The starting design was a 126-residue nanobody directed at a cold shock domain-containing protein from Planctomycetota.

Target: MSNQPVPGDRLNTEGAVKWFDSRKGFGFIVGPNGEDIFVHYSVIQGDGFKALDDGTQVKYEAEFTPKGWRATAVSLSGGATDSSPEVVVRPQHQRTPSR

Starting design: QVQLVESGGGSVQAGGSLRLSCAASGNISEVLLFGWFRQAPGKEREGVAALMPFDRSTYYADSVKGRFTVSLDNAKNTVYLQMNSLKPEDTALYYCAAALFPPEEGPLDPGDYDYWGQGTQVTVSA

Co-folded model of the target and the binder:
């Protein structure tokens, strides 16, 4: 049983980008309980604010508002290497274009 | 936090023009959508025009299309509403508003906006 968040509650964690629209400058991260975390391009940190591909792992901070979770800082998790070859498992993998 | 201050209202004869200004301050880089709304006495607040700062997309109520133009001056952090060919039915208190989230009902729905100015009166006489 988790309590509903209240305005002012915060997250500081990692999650995957649900989708990001580089033409409109916003998108969403999938939150820890499956909630949408709104991301405005202005909070994306790093050497350049690049479009975030679906499924990209990011580190983020967010605050709960009356309209939902809003990211306050987002950065690429970076540096992750796939040392485990997924080819051996032969998954049906594809780039997932989701909205 | 976003603060919004409207100015430029006044009285004008039908057919005339006015330009409203909305000075924005605070955490305005995070604003997704600016909107102009109006409310005449005894009526519900209605959306007039809206603008997305990122790509400059604009939206207009059918009643003002072709007569009103919304624009943004990034250097001054000011949103404008140019109102031409004014009609007596345009008489209202005009509000500037800002939204931090994508609209659920639409860019001209007041329920989708988070911050509001105090309003500026526009009066159009016949």
């Amino acid at each position: 049983m988790s309590n509903q968040p209240v305005p002012g509650d915060r997250l500081n964690t990692e999650g995957a980008v649900k989708w990001f629209d580089s033409r409109k400058g916003f998108g969403f991260i999938v939150g820890p309980n499956g909630e949408d975390i709104f991301v405005h391009y202005s909070v994306i940190q790093g050497d350049g604010f690049k479009a975030l591909d679906d499924g990209t792992q990011v580190k983020y901070e967010a605050e709960f508002t009356p309209k939902g979770w809003r990211a306050t800082a987002v950065s690429l998790s970076g540096g992750a290497t796939d040392s485990s070859p997924e080819v051996v498992v032969r998954p049906q993998h594809q780039r997932t274009p989701s909205r | 936090q976003v603060q919004l201050v409207e100015s430029g209202g006044g009285s004008v004869q039908a057919g005339g023009s006015l330009r409203l200004s909305c000075a924005a301050s605070g955490n305005i880089s995070e604003v997704l959508l600016f909107g102009w709304f109006r409310q005449a006495p005894g009526k519900e607040r209605e959306g007039v025009a809206a603008l997305m700062p990122f790509d400059r997309s604009t939206y207009y109520a059918d009643s003002v299309k072709g007569r009103f133009t919304v624009s943004l001056d990034n250097a001054k952090n000011t949103v404008y509403l140019q109102m031409n060919s004014l009609k007596p039915e345009d008489t209202a208190l005009y509000y500037c508003a800002a939204a931090l989230f994508p609209p659920e009902e639409g860019p001209l729905d007041p329920g989708d906006y988070d911050y509001w100015g105090q309003g500026t009166q526009v009066t159009v006489s016949a």

Residues are numbered sequentially along each chain, without an antibody numbering scheme. All structures and outcomes were computed, so the comparisons reflect predicted interfaces and not measured affinities.

The binder's Leu32 (CDR1) and Phe101 and Pro102 (CDR3) covered the target's exposed strand residues Phe26 and Phe38. In CDR2, Met52 and Phe54 rested against target Lys24. Binder Glu30 and Asp114 formed salt bridges with target Arg70 and Lys67, respectively.

## Step 1: Phe54Arg + Ala99Leu

Binder Phe54 lay against target Arg23, Lys24, Gly25 and Tyr41, while Ala99 in CDR3 had no stable contact. The pair scored below the starting design, which remained the working design. Arg54 gave up Arg23, reached Phe49 and hydrogen-bonded to the Ser22 backbone. Binder Asp55 formed a salt bridge with Arg23, and Leu99 made no lasting contact. These changes did not explain the decline.

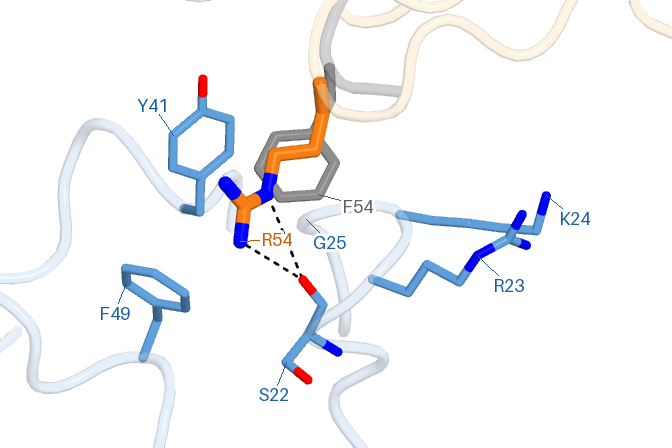
Phe54Arg near target Ser22, Arg23, Lys24, Gly25, Tyr41 and Phe49, with the old side chain gray, the new one orange and target residues blue. In every panel, a dashed line is a polar contact in that particular model; a bond that most other predictions lack is treated as absent in the text.

## Step 2: Phe54Arg

The same Phe54, between target Lys24 and Tyr41, was replaced alone. This scored far below the working design. Arg54 again bonded to the Ser22 backbone, but touched neither Arg23 nor Phe49. Its broad guanidinium group may have fitted this site poorly.

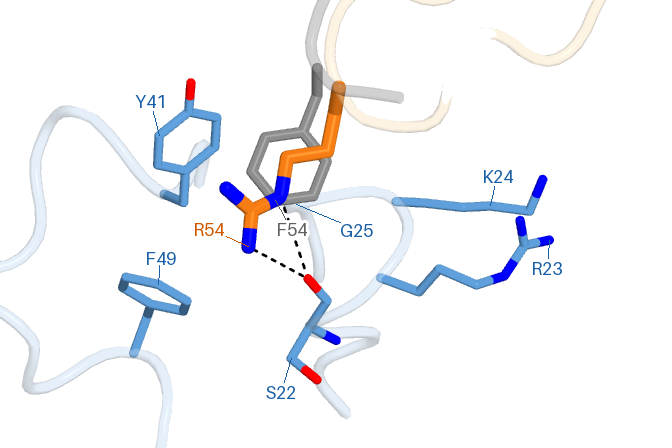
Phe54Arg with target Ser22 to Gly25, Tyr41 and Phe49.

## Step 3: Pro102Met

Binder Pro102 sat on both target Phe26 and Phe38. With methionine, the design scored below the working design. Met102 kept only Phe26, which binder Met52 now also touched. Proline's compact ring probably suited the two aromatic faces and restrained CDR3.

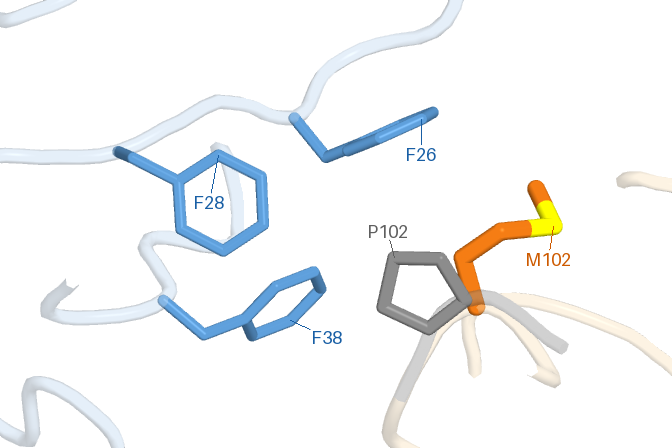
Pro102Met with target Phe26, Phe28 and Phe38.

## Step 4: Phe101Trp + Tyr113Lys

In CDR3, Phe101 contacted target Phe38, Thr65, Lys67 and Arg70, and Tyr113 grazed Lys67. The combination scored above the working design and took its place. Trp101 kept all four partners and added Gly68, whereas Lys113 made no stable contact. Binder Asp114 stopped packing against Lys67 but kept the salt bridge. The larger indole plausibly covered more of the site, although this step could not separate the two replacements.

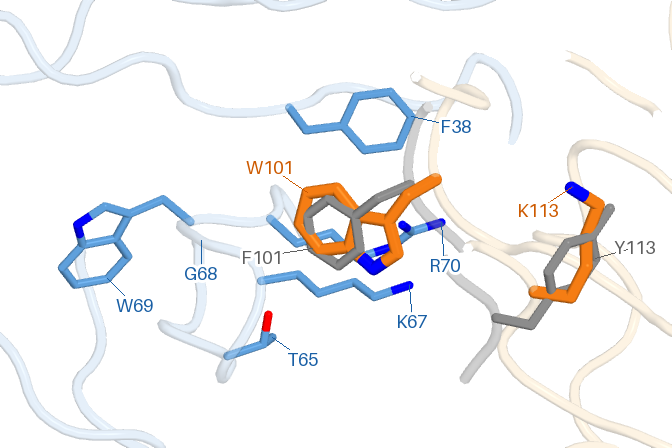
Phe101Trp + Tyr113Lys with target Phe38, Thr65 and Lys67 to Arg70.

## Step 5: Leu32Met + Asp114Gly

Binder Leu32 rested on target Phe26, and Asp114 paired with Lys67. The result scored about level with the working design and was not adopted. Met32 touched Phe26 and His40, binder Glu30 regained its starting contact with Val43, and Gly114 lost the salt bridge. Either that bridge mattered little or the added packing offset its loss.

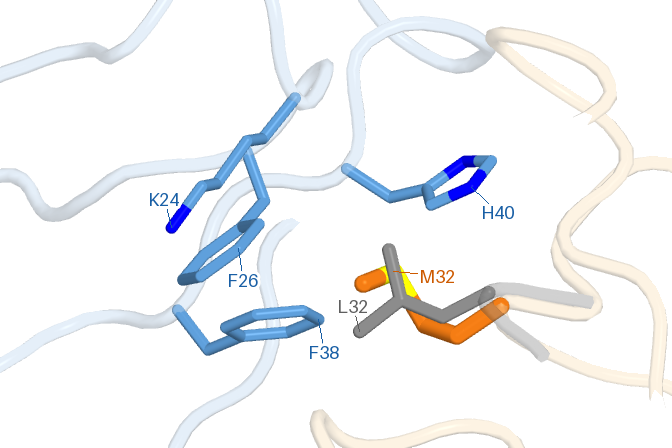
Leu32Met with target Lys24, Phe26, Phe38 and His40.

## Step 6: Leu32Ile + Pro102Leu

The binder's Leu32 and Pro102 shared target Phe26, with the proline also covering Phe38. Replacing both put the design far below the working design. Ile32 spread over Phe26, Phe38 and His40, while Leu102 held only Phe26. The loss at 102 echoed step 3, but the isoleucine could also have contributed.

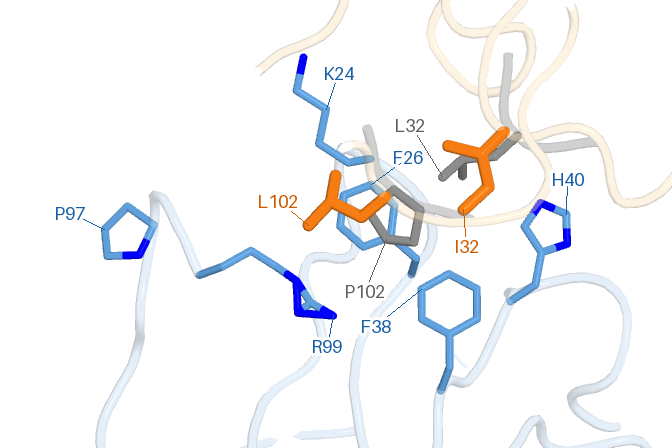
Leu32Ile + Pro102Leu with target Lys24, Phe26, Phe38, His40, Pro97 and Arg99.

## Step 7: Leu100Asn

Leu100 in CDR3 hydrogen-bonded through its backbone to target Arg70. The asparagine variant scored far below the working design. That bond survived, but binder Trp101 lost Thr65, and Leu32 picked up Phe38 and His40. Leucine may have supported the loop's shape in a way a small polar side chain could not.

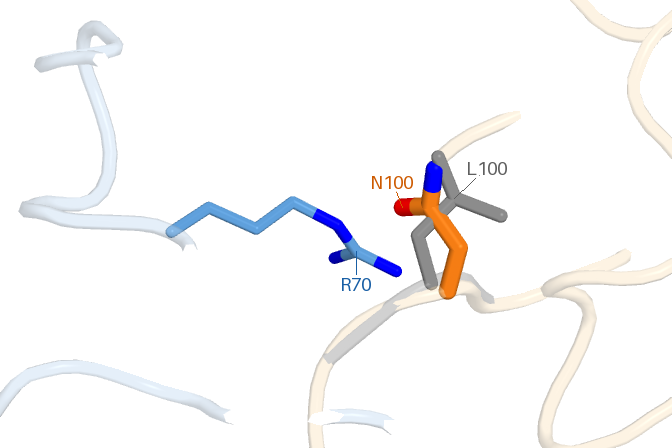
Leu100Asn with target Arg70.

## Step 8: Phe54Leu + Leu100Pro

Binder Phe54 touched target Arg23 to Gly25 and Tyr41, and Leu100 made its backbone bond to Arg70. Together the replacements scored below the working design. Leu54 retained only Lys24 and Tyr41, while Pro100 kept the bond. Binder Glu30 exchanged its Arg70 salt bridge for a backbone bond to His40, and Leu32 gained Phe38 and His40. Reduced CDR2 packing or an altered CDR3 could have been responsible.

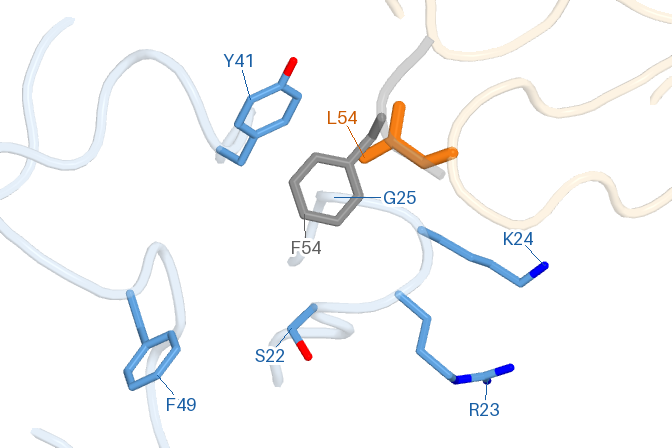
Phe54Leu with target Ser22 to Gly25, Tyr41 and Phe49.

## Step 9: Leu32Gly

Binder Leu32 supplied a nonpolar contact to target Phe26. Glycine scored far below the working design, and the complex could not be modelled reliably. Removing the side chain probably uncovered the aromatic surface and loosened CDR1.

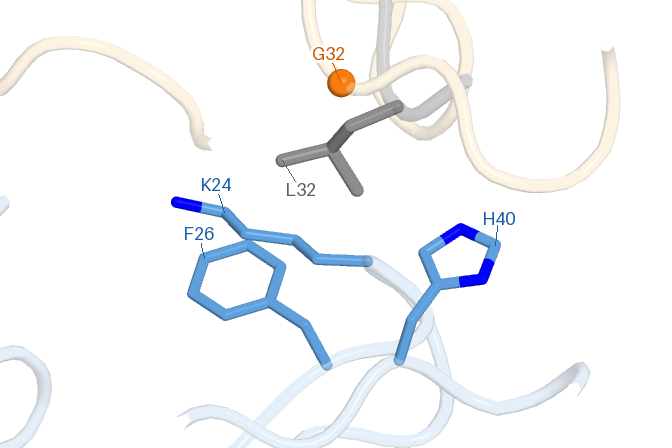
Leu32Gly with target Lys24, Phe26 and His40.

## Step 10: Trp101Ala

Binder Trp101 spanned target Phe38, Thr65, Lys67, Gly68 and Arg70. The alanine design fell far below the working design, with no dependable binding arrangement predicted. A methyl group presumably could not fill the space left by the indole.

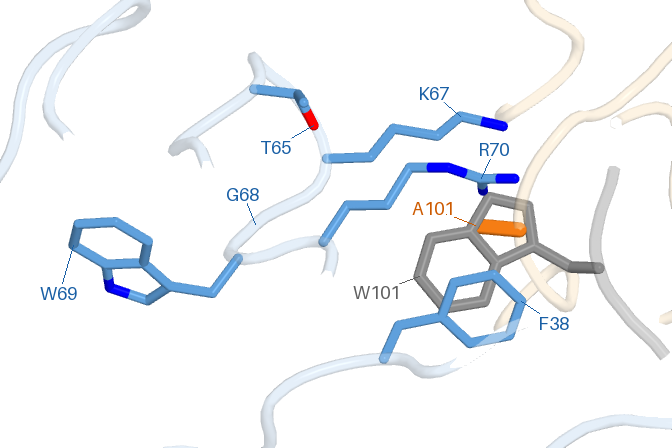
Trp101Ala with target Phe38, Thr65 and Lys67 to Arg70.

## Step 11: Pro102Thr + Asp114Ser

Binder Pro102 bridged target Phe26 and Phe38, and Asp114 held Lys67. This pair scored far below the working design. Thr102 lost Phe38, and Ser114 had no stable partner. Because the salt bridge had been lost without net cost in step 5, the proline replacement was the likelier cause.

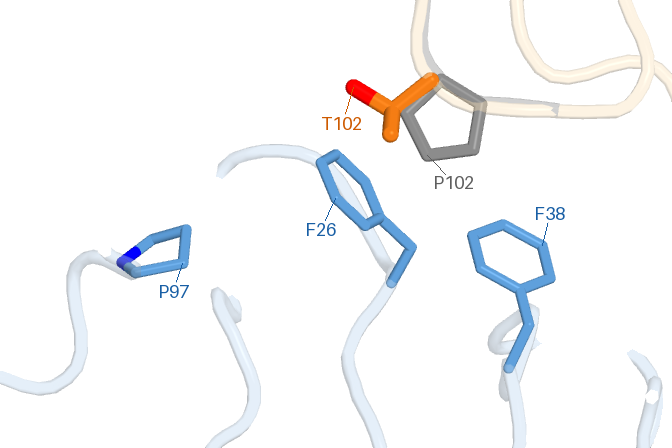
Pro102Thr with target Phe26, Phe38 and Pro97.

## Step 12: Glu30Asp + Asp112Asn

Binder Glu30 made a salt bridge and a backbone hydrogen bond with target Arg70, while Asp112 in CDR3 now only brushed Lys67. The variant scored roughly the same as the working design, which was retained. The shorter Asp30 only skimmed His40, Ser42 and Arg70. Asn112 formed a backbone bond to Lys67 and binder Met52 reached Phe26, possibly compensating.

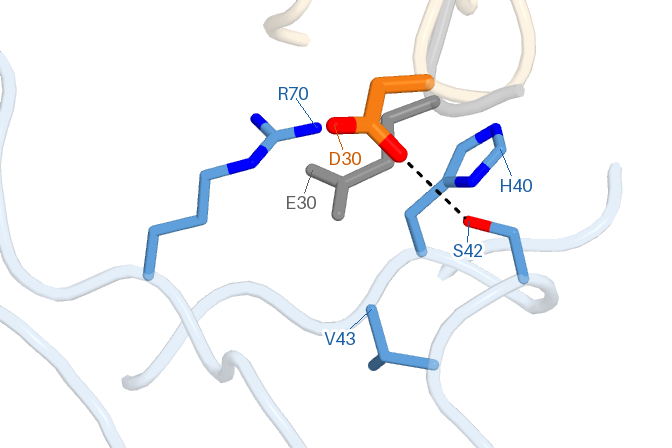
Glu30Asp with target His40, Ser42, Val43 and Arg70.

## Step 13: Leu100Thr

Binder Leu100 engaged target Arg70 through its main chain. Threonine scored below the working design. The bond persisted and binder Leu32 gained His40, so the contacts offered no direct explanation. As with asparagine, the cost may have arisen within the loop.

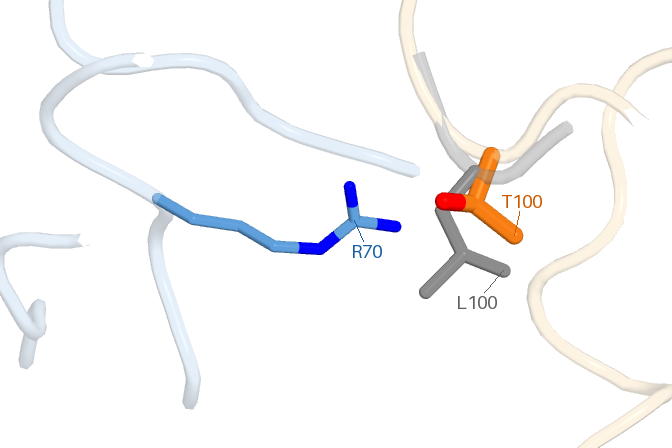
Leu100Thr with target Arg70.

## Step 14: Asp55Ile

Asp55 in CDR2 lay in marginal contact with target Arg23. The replacement scored below the working design. Ile55 packed against Arg23, but this apparently did not make up for removing a negative charge beside the basic Arg23 and Lys24.

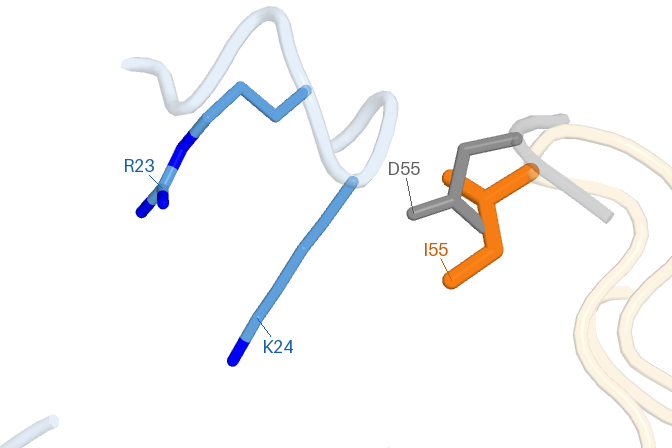
Asp55Ile with target Arg23 and Lys24.

## Step 15: Phe54Lys

Binder Phe54 still rested on target Arg23, Lys24, Gly25 and Tyr41. Lysine scored above the working design and was carried forward. Lys54 left Arg23, kept the other three, added Phe49 and hydrogen-bonded to the Ser22 backbone. Its slender chain may have lain along the aromatic rings while its amine reached a carbonyl. Arginine had made the same contacts in step 1, before Phe101Trp + Tyr113Lys, so neither contacts nor charge alone explained the gain.

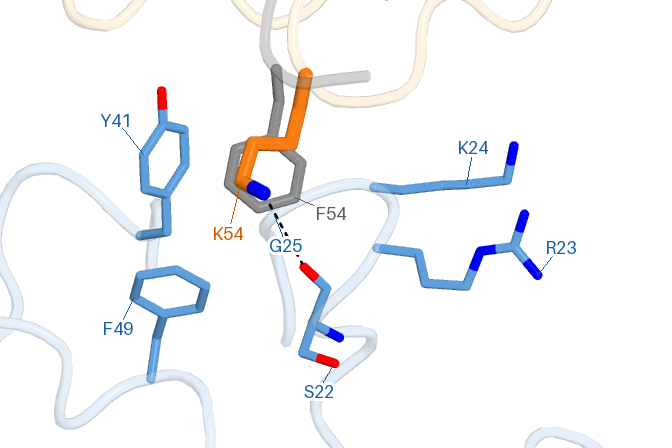
Phe54Lys with target Ser22 to Gly25, Tyr41 and Phe49.

## Step 16: Trp101Phe

Binder Trp101 now touched target Phe38, Thr65, Lys67, Gly68, Trp69 and Arg70. Restoring phenylalanine scored below the working design, so tryptophan stayed. Phe101 held only Phe38, Lys67 and Arg70, although binder Glu30 gained a backbone bond to Arg70 and Leu32 reached His40. This isolated replacement supported the larger ring as a source of the gain in step 4.

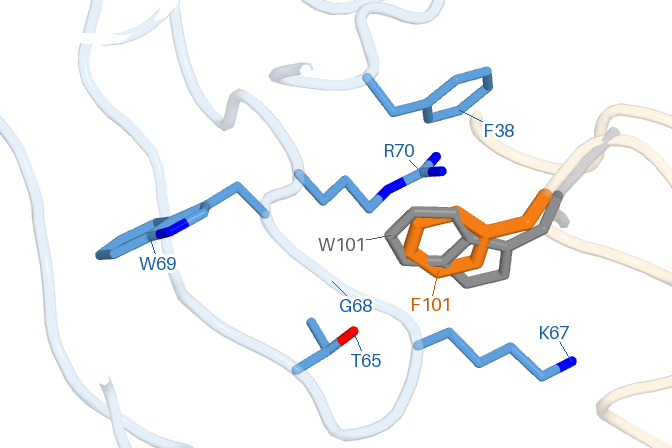
Trp101Phe with target Phe38, Thr65 and Lys67 to Arg70.

## The final design

The best design carried Phe54Lys + Phe101Trp + Tyr113Lys. It scored far above the starting design, and its interface was predicted with confidence.

Final design: QVQLVESGGGSVQAGGSLRLSCAASGNISEVLLFGWFRQAPGKEREGVAALMPKDRSTYYADSVKGRFTVSLDNAKNTVYLQMNSLKPEDTALYYCAAALWPPEEGPLDPGDKDYWGQGTQVTVSA

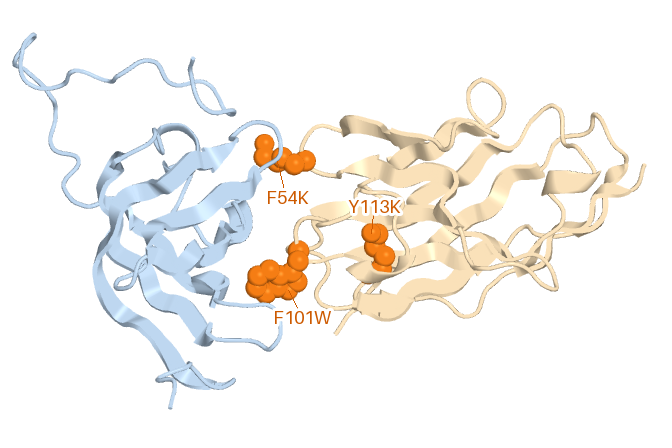
The final complex, with the target pale blue, the binder pale orange and the side chains that differ from the start as orange spheres.

## What the target asks of a binder

The predictions favored close coverage of the target's Phe26 and Phe38. On the binder, that meant tryptophan at 101, extending toward the target's Thr65 to Arg70 stretch, proline at 102 across both phenylalanines, and a substantial nonpolar side chain such as leucine at 32. Leucine was preferred at 100, even though its contact ran through the backbone.

In CDR2, the models favored lysine at 54, between the target's Ser22 backbone, Tyr41 and Phe49, and aspartate over isoleucine at 55, beside Arg23. The salt bridges from binder Glu30 and Asp114 appeared more negotiable, though both positions were varied only in pairs, and Lys113 showed no benefit of its own that could be isolated.

The predictions argued against glycine at 32, smaller side chains at 101, replacing Pro102, small polar residues at 100, and arginine as a stand-in for lysine at 54.